# Fitting a nanobody to a helical surface of mixed chemistry

This site on an HTH cro/C1-type domain-containing protein sets hydrophobic side chains among glutamates, a histidine and exposed backbone groups. A binder has to cover the greasy patch while offering partners to the polar atoms it shields from water.

Target sequence: MPDAEKELETVTSEIEAGIKAALVKHNISQAELSYLINENRPQITQAIKGYPGKRFVLIRKKIYQELNMN

Starting nanobody: QVQLVESGGGLVQPGGSLRLSCAASGSTDNIYLMGWYRQAPGKQRELVAHISRAGTANYADSVKGRFTISRDNAKNTVYLQMNSLKPEDTAVYYCNEARLSPSDDSGIIGIIVDSWGQGTQVTVSS

The predicted pose of the binder on its target:
Amino acid sequence: MPDAEKELETVTSEIEAGIKAALVKHNISQAELSYLINENRPQITQAIKGYPGKRFVLIRKKIYQELNMN
Amino acid sequence: QVQLVESGGGLVQPGGSLRLSCAASGSTDNIYLMGWYRQAPGKQRELVAHISRAGTANYADSVKGRFTISRDNAKNTVYLQMNSLKPEDTAVYYCNEARLSPSDDSGIIGIIVDSWGQGTQVTVSS
């Protein structure tokens, strides 16, 4: 399973890097993002880190839409 | 550098409906909130509703359940569906675009309006 774990780490690292870069581009803090997408900060942190599940997919969709990442 | 053009105002009887539109042009990548304020004669301008790119909406208590804000990000356009109109809704309605004030330490988020439209009159009378 080493290859599957490496692929997962690569994808989750790319998600996090992409969102963090967009936050810098827009000059938006996570507190401001929490207001703009109506999600609490712990769940935003988990979504940025690429956590699996329908809830975090939906949170990331709101992030992508808010930060013009679509 | 953002231009805002409102439309859809008019005269309507109590209980009637109107839909306001506001299209933004110019430097739209930095528009985080779009919304509506209103000003009745002799009163201060007050928030009616605003909405983020993600679709998060906030409303004044006086319009909850009657007004619906929506946003088409591809057109940079915000809409206000106003139902069950009352004479008290009579005002000039101003479209705006806004950003949040930077404040991570206190948890308090301020709203800074960067641009206003010219306004559209809504009159509700029998």
């Amino acid at each position: 399973m080493p290859d599957a774990e490496k692929e997962l780490e690569t994808v989750t690292s790319e998600i996090e890097a992409g969102i963090k870069a967009a936050l810098v581009k827009h000059n938006i803090s996570q507190a401001e993002l929490s207001y703009l997408i109506n999600e609490n900060r712990p769940q935003i942190t988990q979504a940025i880190k690429g956590y699996p599940g329908k809830r975090f997919v939906l949170i990331r969709k709101k992030i992508y839409q808010e930060l013009n990442m679509n | 550098q953002v231009q805002l053009v409102e439309s859809g105002g008019g005269l309507v009887q109590p209980g009637g409906s109107l839909r306001l539109s506001c299209a933004a042009s110019g430097s739209t990548d930095n528009i985080y909130l779009m919304g509506w304020y209103r000003q009745a004669p002799g009163k201060q301008r007050e928030l009616v509703a605003h909405i983020s790119r993600a679709g998060t909406a906030n409303y004044a208590d006086s319009v909850k359940g009657r007004f619906t804000i929506s946003r088409d990000n591809a057109k940079n356009t915000v809409y206000l569906q106003m139902n069950s109109l009352k004479p008290e809704d009579t005002a000039v309605y101003y479209c705006n675009e806004a950003r949040l004030s930077p404040s991570d330490d206190s948890g308090i988020i301020g709203i800074i309006v960067d641009s206003w439209g010219q306004g559209t009159q809504v009159t509700v009378s029998s």

All structures and binding effects here are computed, not measured. Numbering runs sequentially along each chain, without an antibody scheme.

Initially, the binder's CDR1 loop places Y32 against target H26 and I28, and L33 against target L36. CDR2 hydrogen-bonds to target Y35, L36, Q65 and E66, while CDR3 rests L100 on target E32, Y35 and L36. Each variant is made from, and compared with, the best design so far, called the incumbent.

## CDR2 and the helix ends

R53P+T56L is classified as strongly affinity-reducing in the prediction. In the incumbent, binder R53 hydrogen-bonds through its backbone to target Q65 and E66, and binder T56 bonds to the backbone of target L36. The variant has no reliable pose. Proline lacks a backbone NH, which could disrupt this network, but the two replacements' effects cannot be separated.

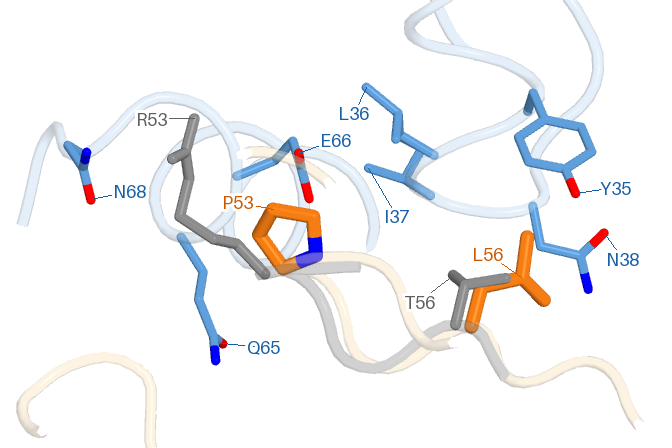
R53P+T56L laid onto the earlier pose, with old side chains gray, new ones orange and target residues, including L36, Q65 and E66, blue. Here and below, any dashes link polar atoms that lie close in one sampled model; the description keeps to bonds found in a majority of the models.

## Around target E32, Y35 and L36

With S101R, the nanobody is predicted to bind far more loosely than the incumbent. Binder S101 only grazes target E32, yet the arginine variant cannot be placed with confidence. So marginal a contact does not explain the loss.

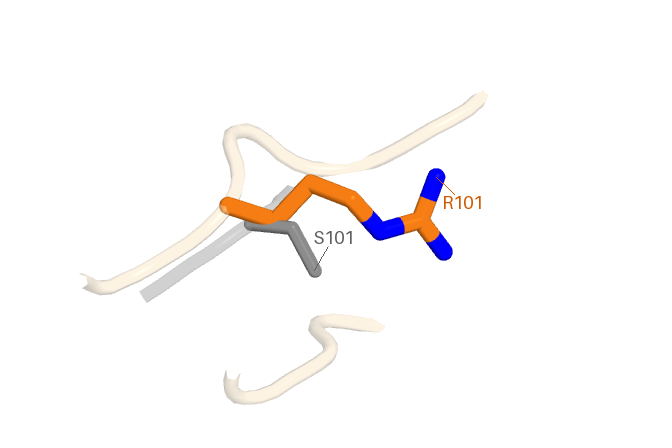
S101R in close-up, with no target residue near enough to be drawn.

Against the target, L100P is predicted to perform better than the incumbent. Proline keeps the packing on target E32 and L36 but gives up Y35, which binder I109 picks up. Contact with target I37 passes from binder A54 to T56. The proline ring restricts the backbone and may hold CDR3 in a useful shape. L100P is carried forward.

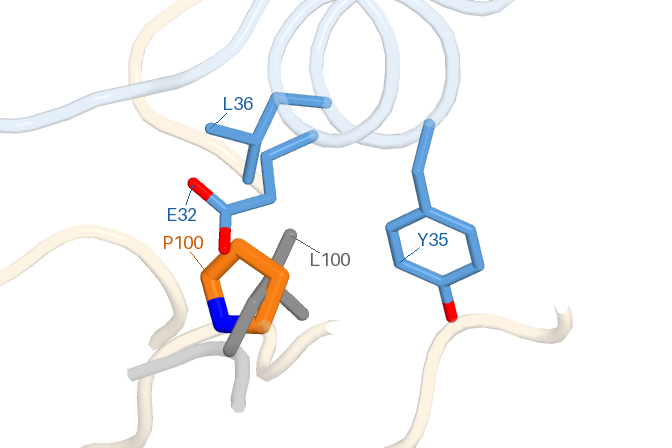
L100P beside target E32, Y35 and L36.

The model suggests that S101R, now next to P100, leaves affinity about where it was. Arginine merely brushes target N27 and E32, and new contacts elsewhere, including a hydrogen bond from binder R99 to the target N27 backbone, bring no clear benefit. The incumbent stays. Compared with the earlier S101R variant, this shows how much a replacement's effect can depend on its neighbor.

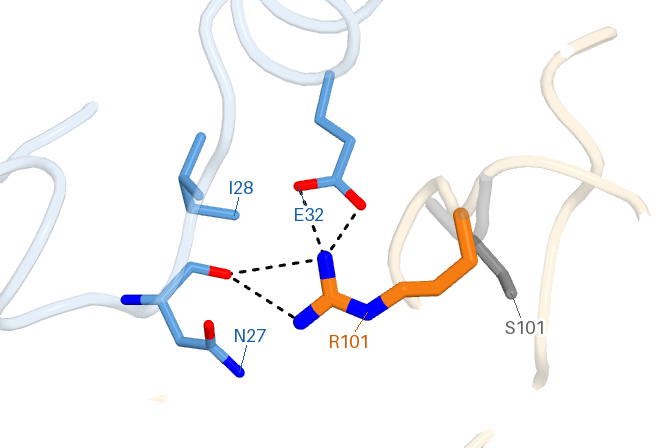
S101R near target N27, I28 and E32.

The prediction classes S101M as affinity-reducing. Serine's faint contact with target E32 gives way to no persistent contact, and target I37 switches from binder T56 back to A54. Methionine may be adding hydrophobic surface with nowhere to bury it.

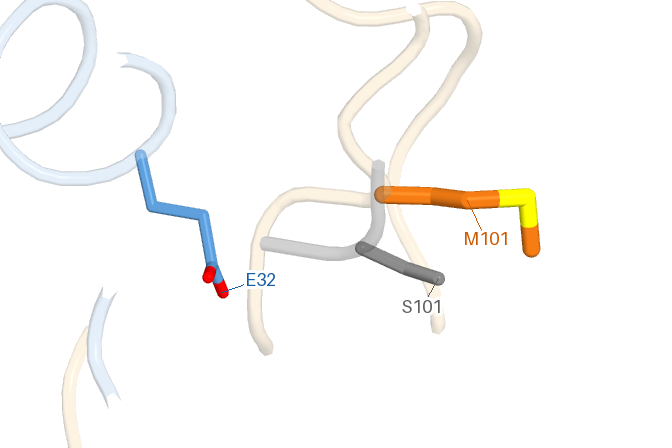
S101M shown with target E32.

Back in CDR2, R53F+T56L gives a far looser predicted binder than the incumbent. No dependable pose emerges to compare with the bonds from binder R53 to target Q65 and E66, or from T56 to target L36. Two hydrophobic side chains plausibly suit this polar patch poorly, though either could be responsible.

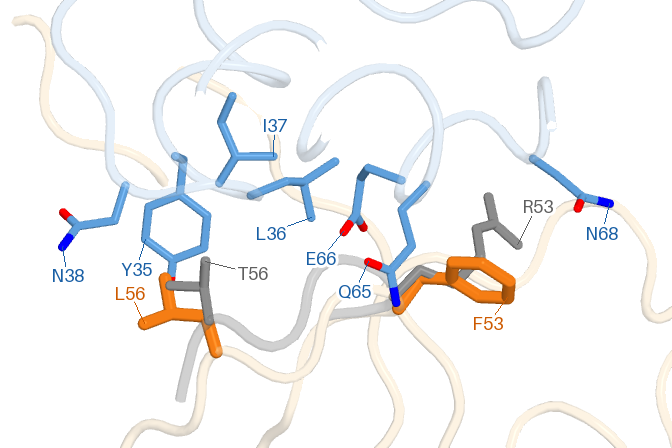
R53F+T56L among target L36, I37, N38, Q65 and E66.

In CDR3, P100I is expected to fare far worse than the incumbent. Isoleucine retains proline's contacts with target E32 and L36 and adds Y35, but binder I109 loses target A31 and E32. A branched side chain in place of the ring may rearrange the loop, so a local gain in contact can mislead.

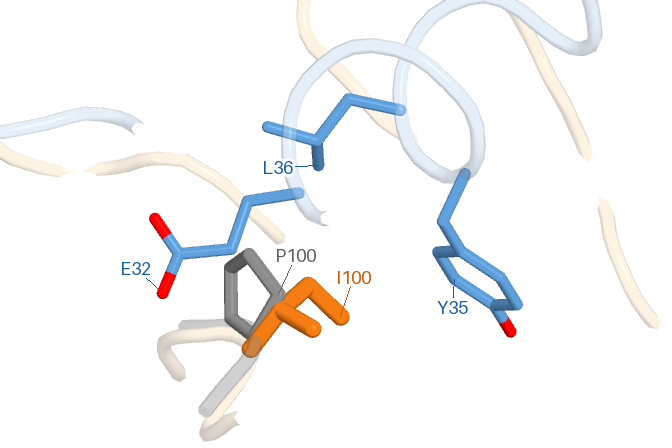
P100I against target E32, Y35 and L36.

According to the model, S101R+P102L raises affinity. Binder R101 only skims target N27 and E32. Where P102 hardly reached the target, however, L102 packs against A31 and E32 and hydrogen-bonds to E32 through its backbone. Binder P100 also gains target Y35. Since S101R alone is neutral on this incumbent, P102L appears to make the difference, perhaps by freeing a backbone NH, although it may need R101 beside it. Both are carried forward.

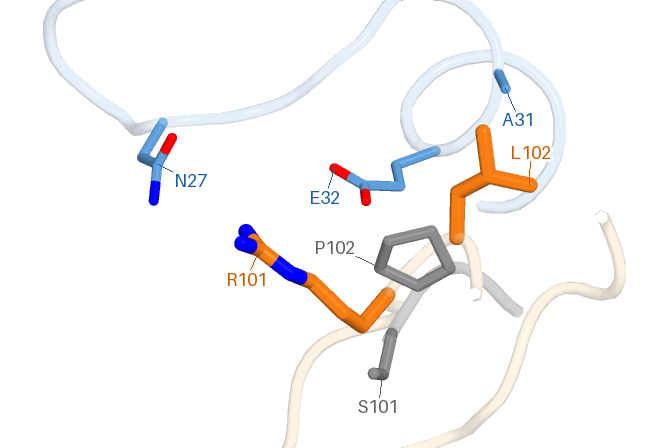
S101R+P102L with target N27, A31 and E32.

## The CDR1 rim and the central patch

D29E is classified as affinity-neutral in the prediction and is not kept. Either acidic side chain lies at the fringe of target H26 and N68. Binder Y32 gains a hydrogen bond to the target H26 backbone, without evident benefit.

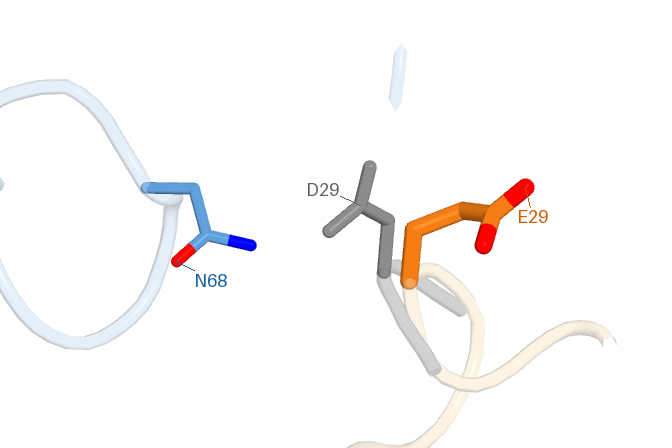
D29E near target N68.

For L33F+R53W, the computed result is a far looser binder than the incumbent. Binder L33 ordinarily rests on target Y35 and L36, and R53 bonds to target Q65 and E66, but the variant finds no trustworthy placement. Either bulky ring could be crowding a close fit.

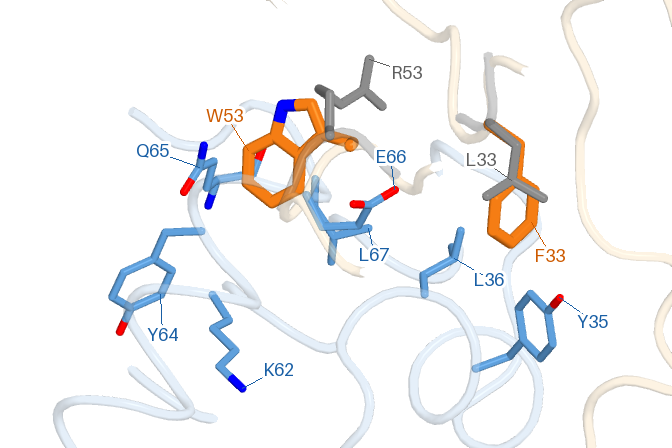
L33F+R53W laid onto the earlier pose, near target Y35, L36, Q65 and E66.

P100L, which restores the starting residue, performs far worse than the incumbent in the prediction. Proline covers target E32, Y35 and L36, whereas the leucine variant's position is uncertain. Leucine reaches those same residues in the starting design, so loop shape seems a likelier explanation than an inability to pack there.

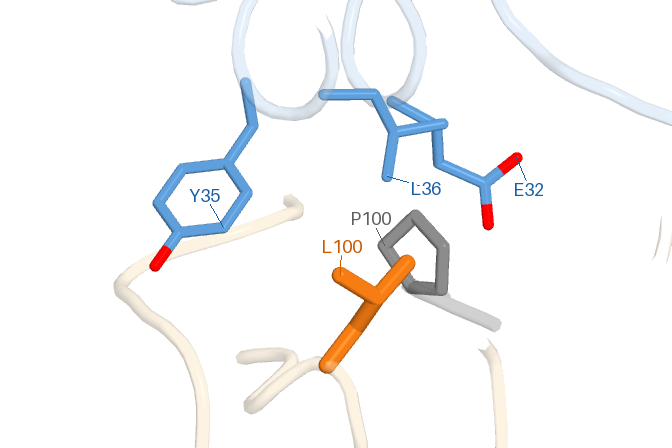
P100L alongside target E32, Y35 and L36.

The model suggests that D29F leaves affinity essentially unchanged. Phenylalanine lies against target K25 and H26, where aspartate made only glancing contacts, and binder Y32 again gains a bond to the target H26 backbone. Packing at this rim seems to be worth little, and the incumbent stays.

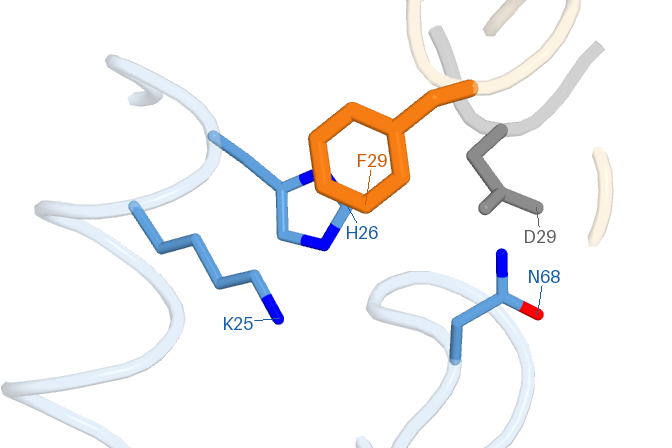
D29F with target K25, H26 and N68.

P100F falls in the strongly affinity-reducing class of predictions. Proline's seat on target E32, Y35 and L36 gives way to no convincing arrangement. With leucine, isoleucine and phenylalanine all trailing proline, compactness or backbone restraint probably matters more here than hydrophobic area.

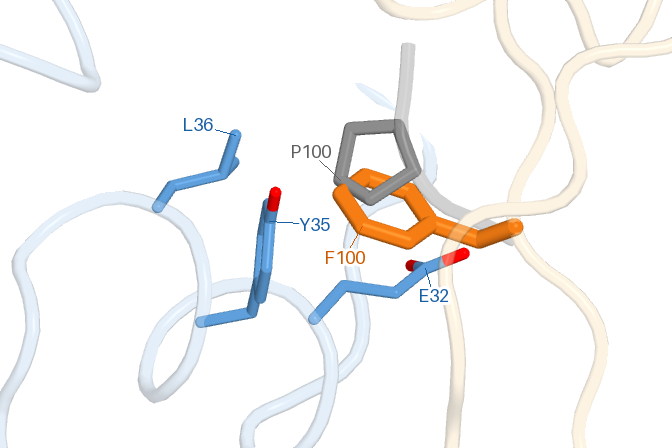
P100F shown with target E32, Y35 and L36.

## Between target H26 and E66

With Y32H, the nanobody is predicted to bind more tightly than the incumbent. Histidine preserves tyrosine's hydrogen bond to target H26 and its packing on H26 and I28, while adding a hydrogen bond to E66 and packing on L36 and E66. Its smaller ring, with two nitrogens, seems suited to bridging these polar partners. Binder N30 also engages target H26, although some contacts lapse, including the bond from binder R53 to the target E66 backbone. Y32H is carried forward.

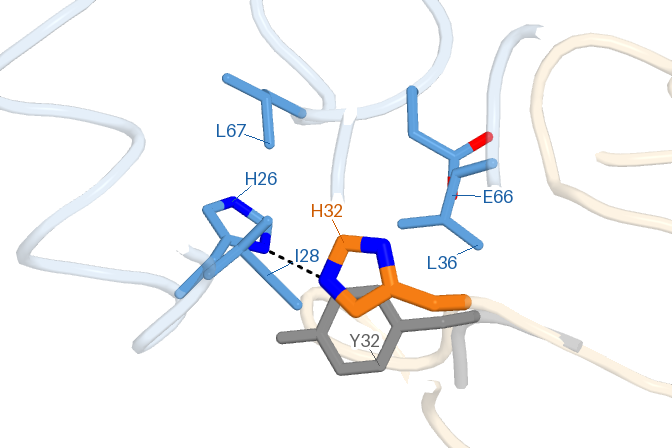
Y32H among target H26, I28, L36 and E66.

Against the target, H32S+R53Y is expected to do far worse than the incumbent. Binder H32 and R53 both bond to target E66, and without them no pose is assigned confidently. Serine may be too short to bridge target H26 and E66, but the tyrosine could equally be responsible.

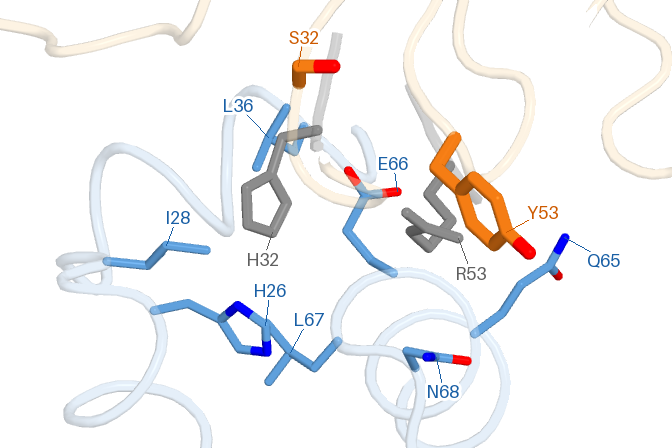
H32S+R53Y near target H26, I28, Q65 and E66.

## Packing on target Y35 and L36

Modelled affinity after I109V stays about where it was. The shorter valine loses target E32 but still meets Y35, suggesting that isoleucine's extra reach is dispensable. The incumbent keeps I109.

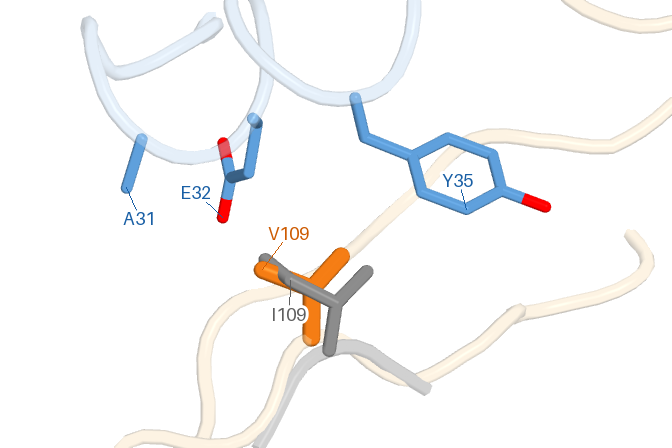
I109V beside target A31, E32 and Y35.

L33N is predicted to be strongly affinity-reducing. Asparagine still touches target L36, but a polar amide against leucine probably sheds water without adequate compensation. Binder P100 loses its packing on target E32, and L102 its backbone bond to that residue. New contacts, including a salt bridge from binder R99 to target E32, do not make up for the change.

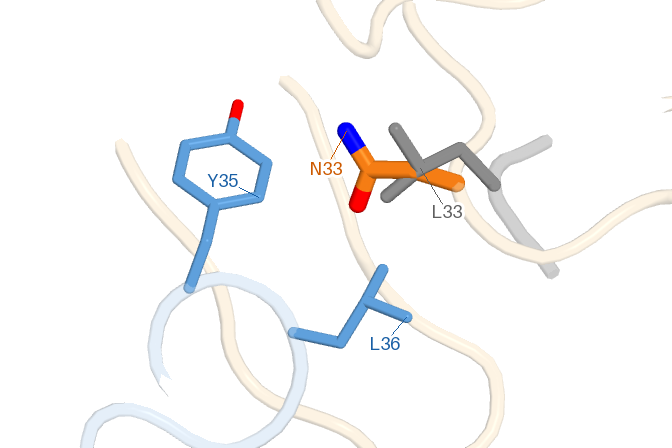
L33N next to target Y35 and L36.

## The interface as a whole

The best design carries Y32H+L100P+S101R+P102L. It has a confidently modelled interface and is predicted to bind far better than the starting nanobody.

Final sequence: QVQLVESGGGLVQPGGSLRLSCAASGSTDNIHLMGWYRQAPGKQRELVAHISRAGTANYADSVKGRFTISRDNAKNTVYLQMNSLKPEDTAVYYCNEARPRLSDDSGIIGIIVDSWGQGTQVTVSS

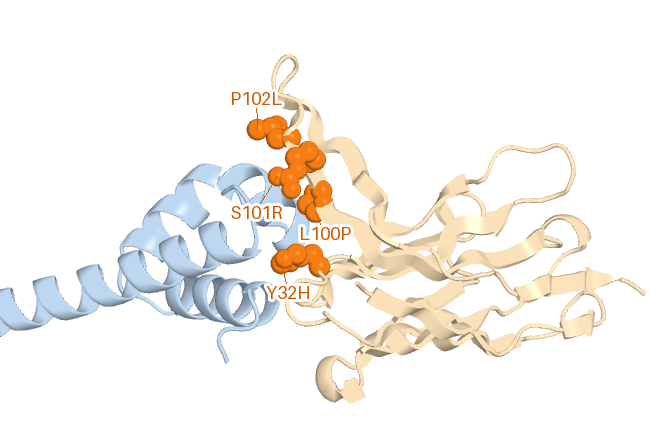
The final complex, with the target pale blue, the binder pale orange and side chains that differ from the start as orange spheres.

The predictions favor compact hydrophobic cover for target Y35 and L36, surrounded by well-placed hydrogen bonds. On the binder, that means leucine at 33, proline at 100 and histidine at 32 to link target H26 and E66. At 102 they favor leucine, whose backbone can bond to target E32. Binder R101 forms a salt bridge with E32 in the final model, though it shows no benefit alone. Position 29 tolerates quite different side chains, and 109 accepts isoleucine or valine.

In CDR2, the favored design keeps the hydrogen bonds from H50, S52, R53, A54 and T56 to target Y35, L36, Q65 and E66. Every variant with proline or an aromatic ring at 53 is predicted to be far worse, although each also carries another replacement. The predictions likewise argue against asparagine at 33, methionine at 101 and larger hydrophobic side chains at 100, even when they bring new contacts.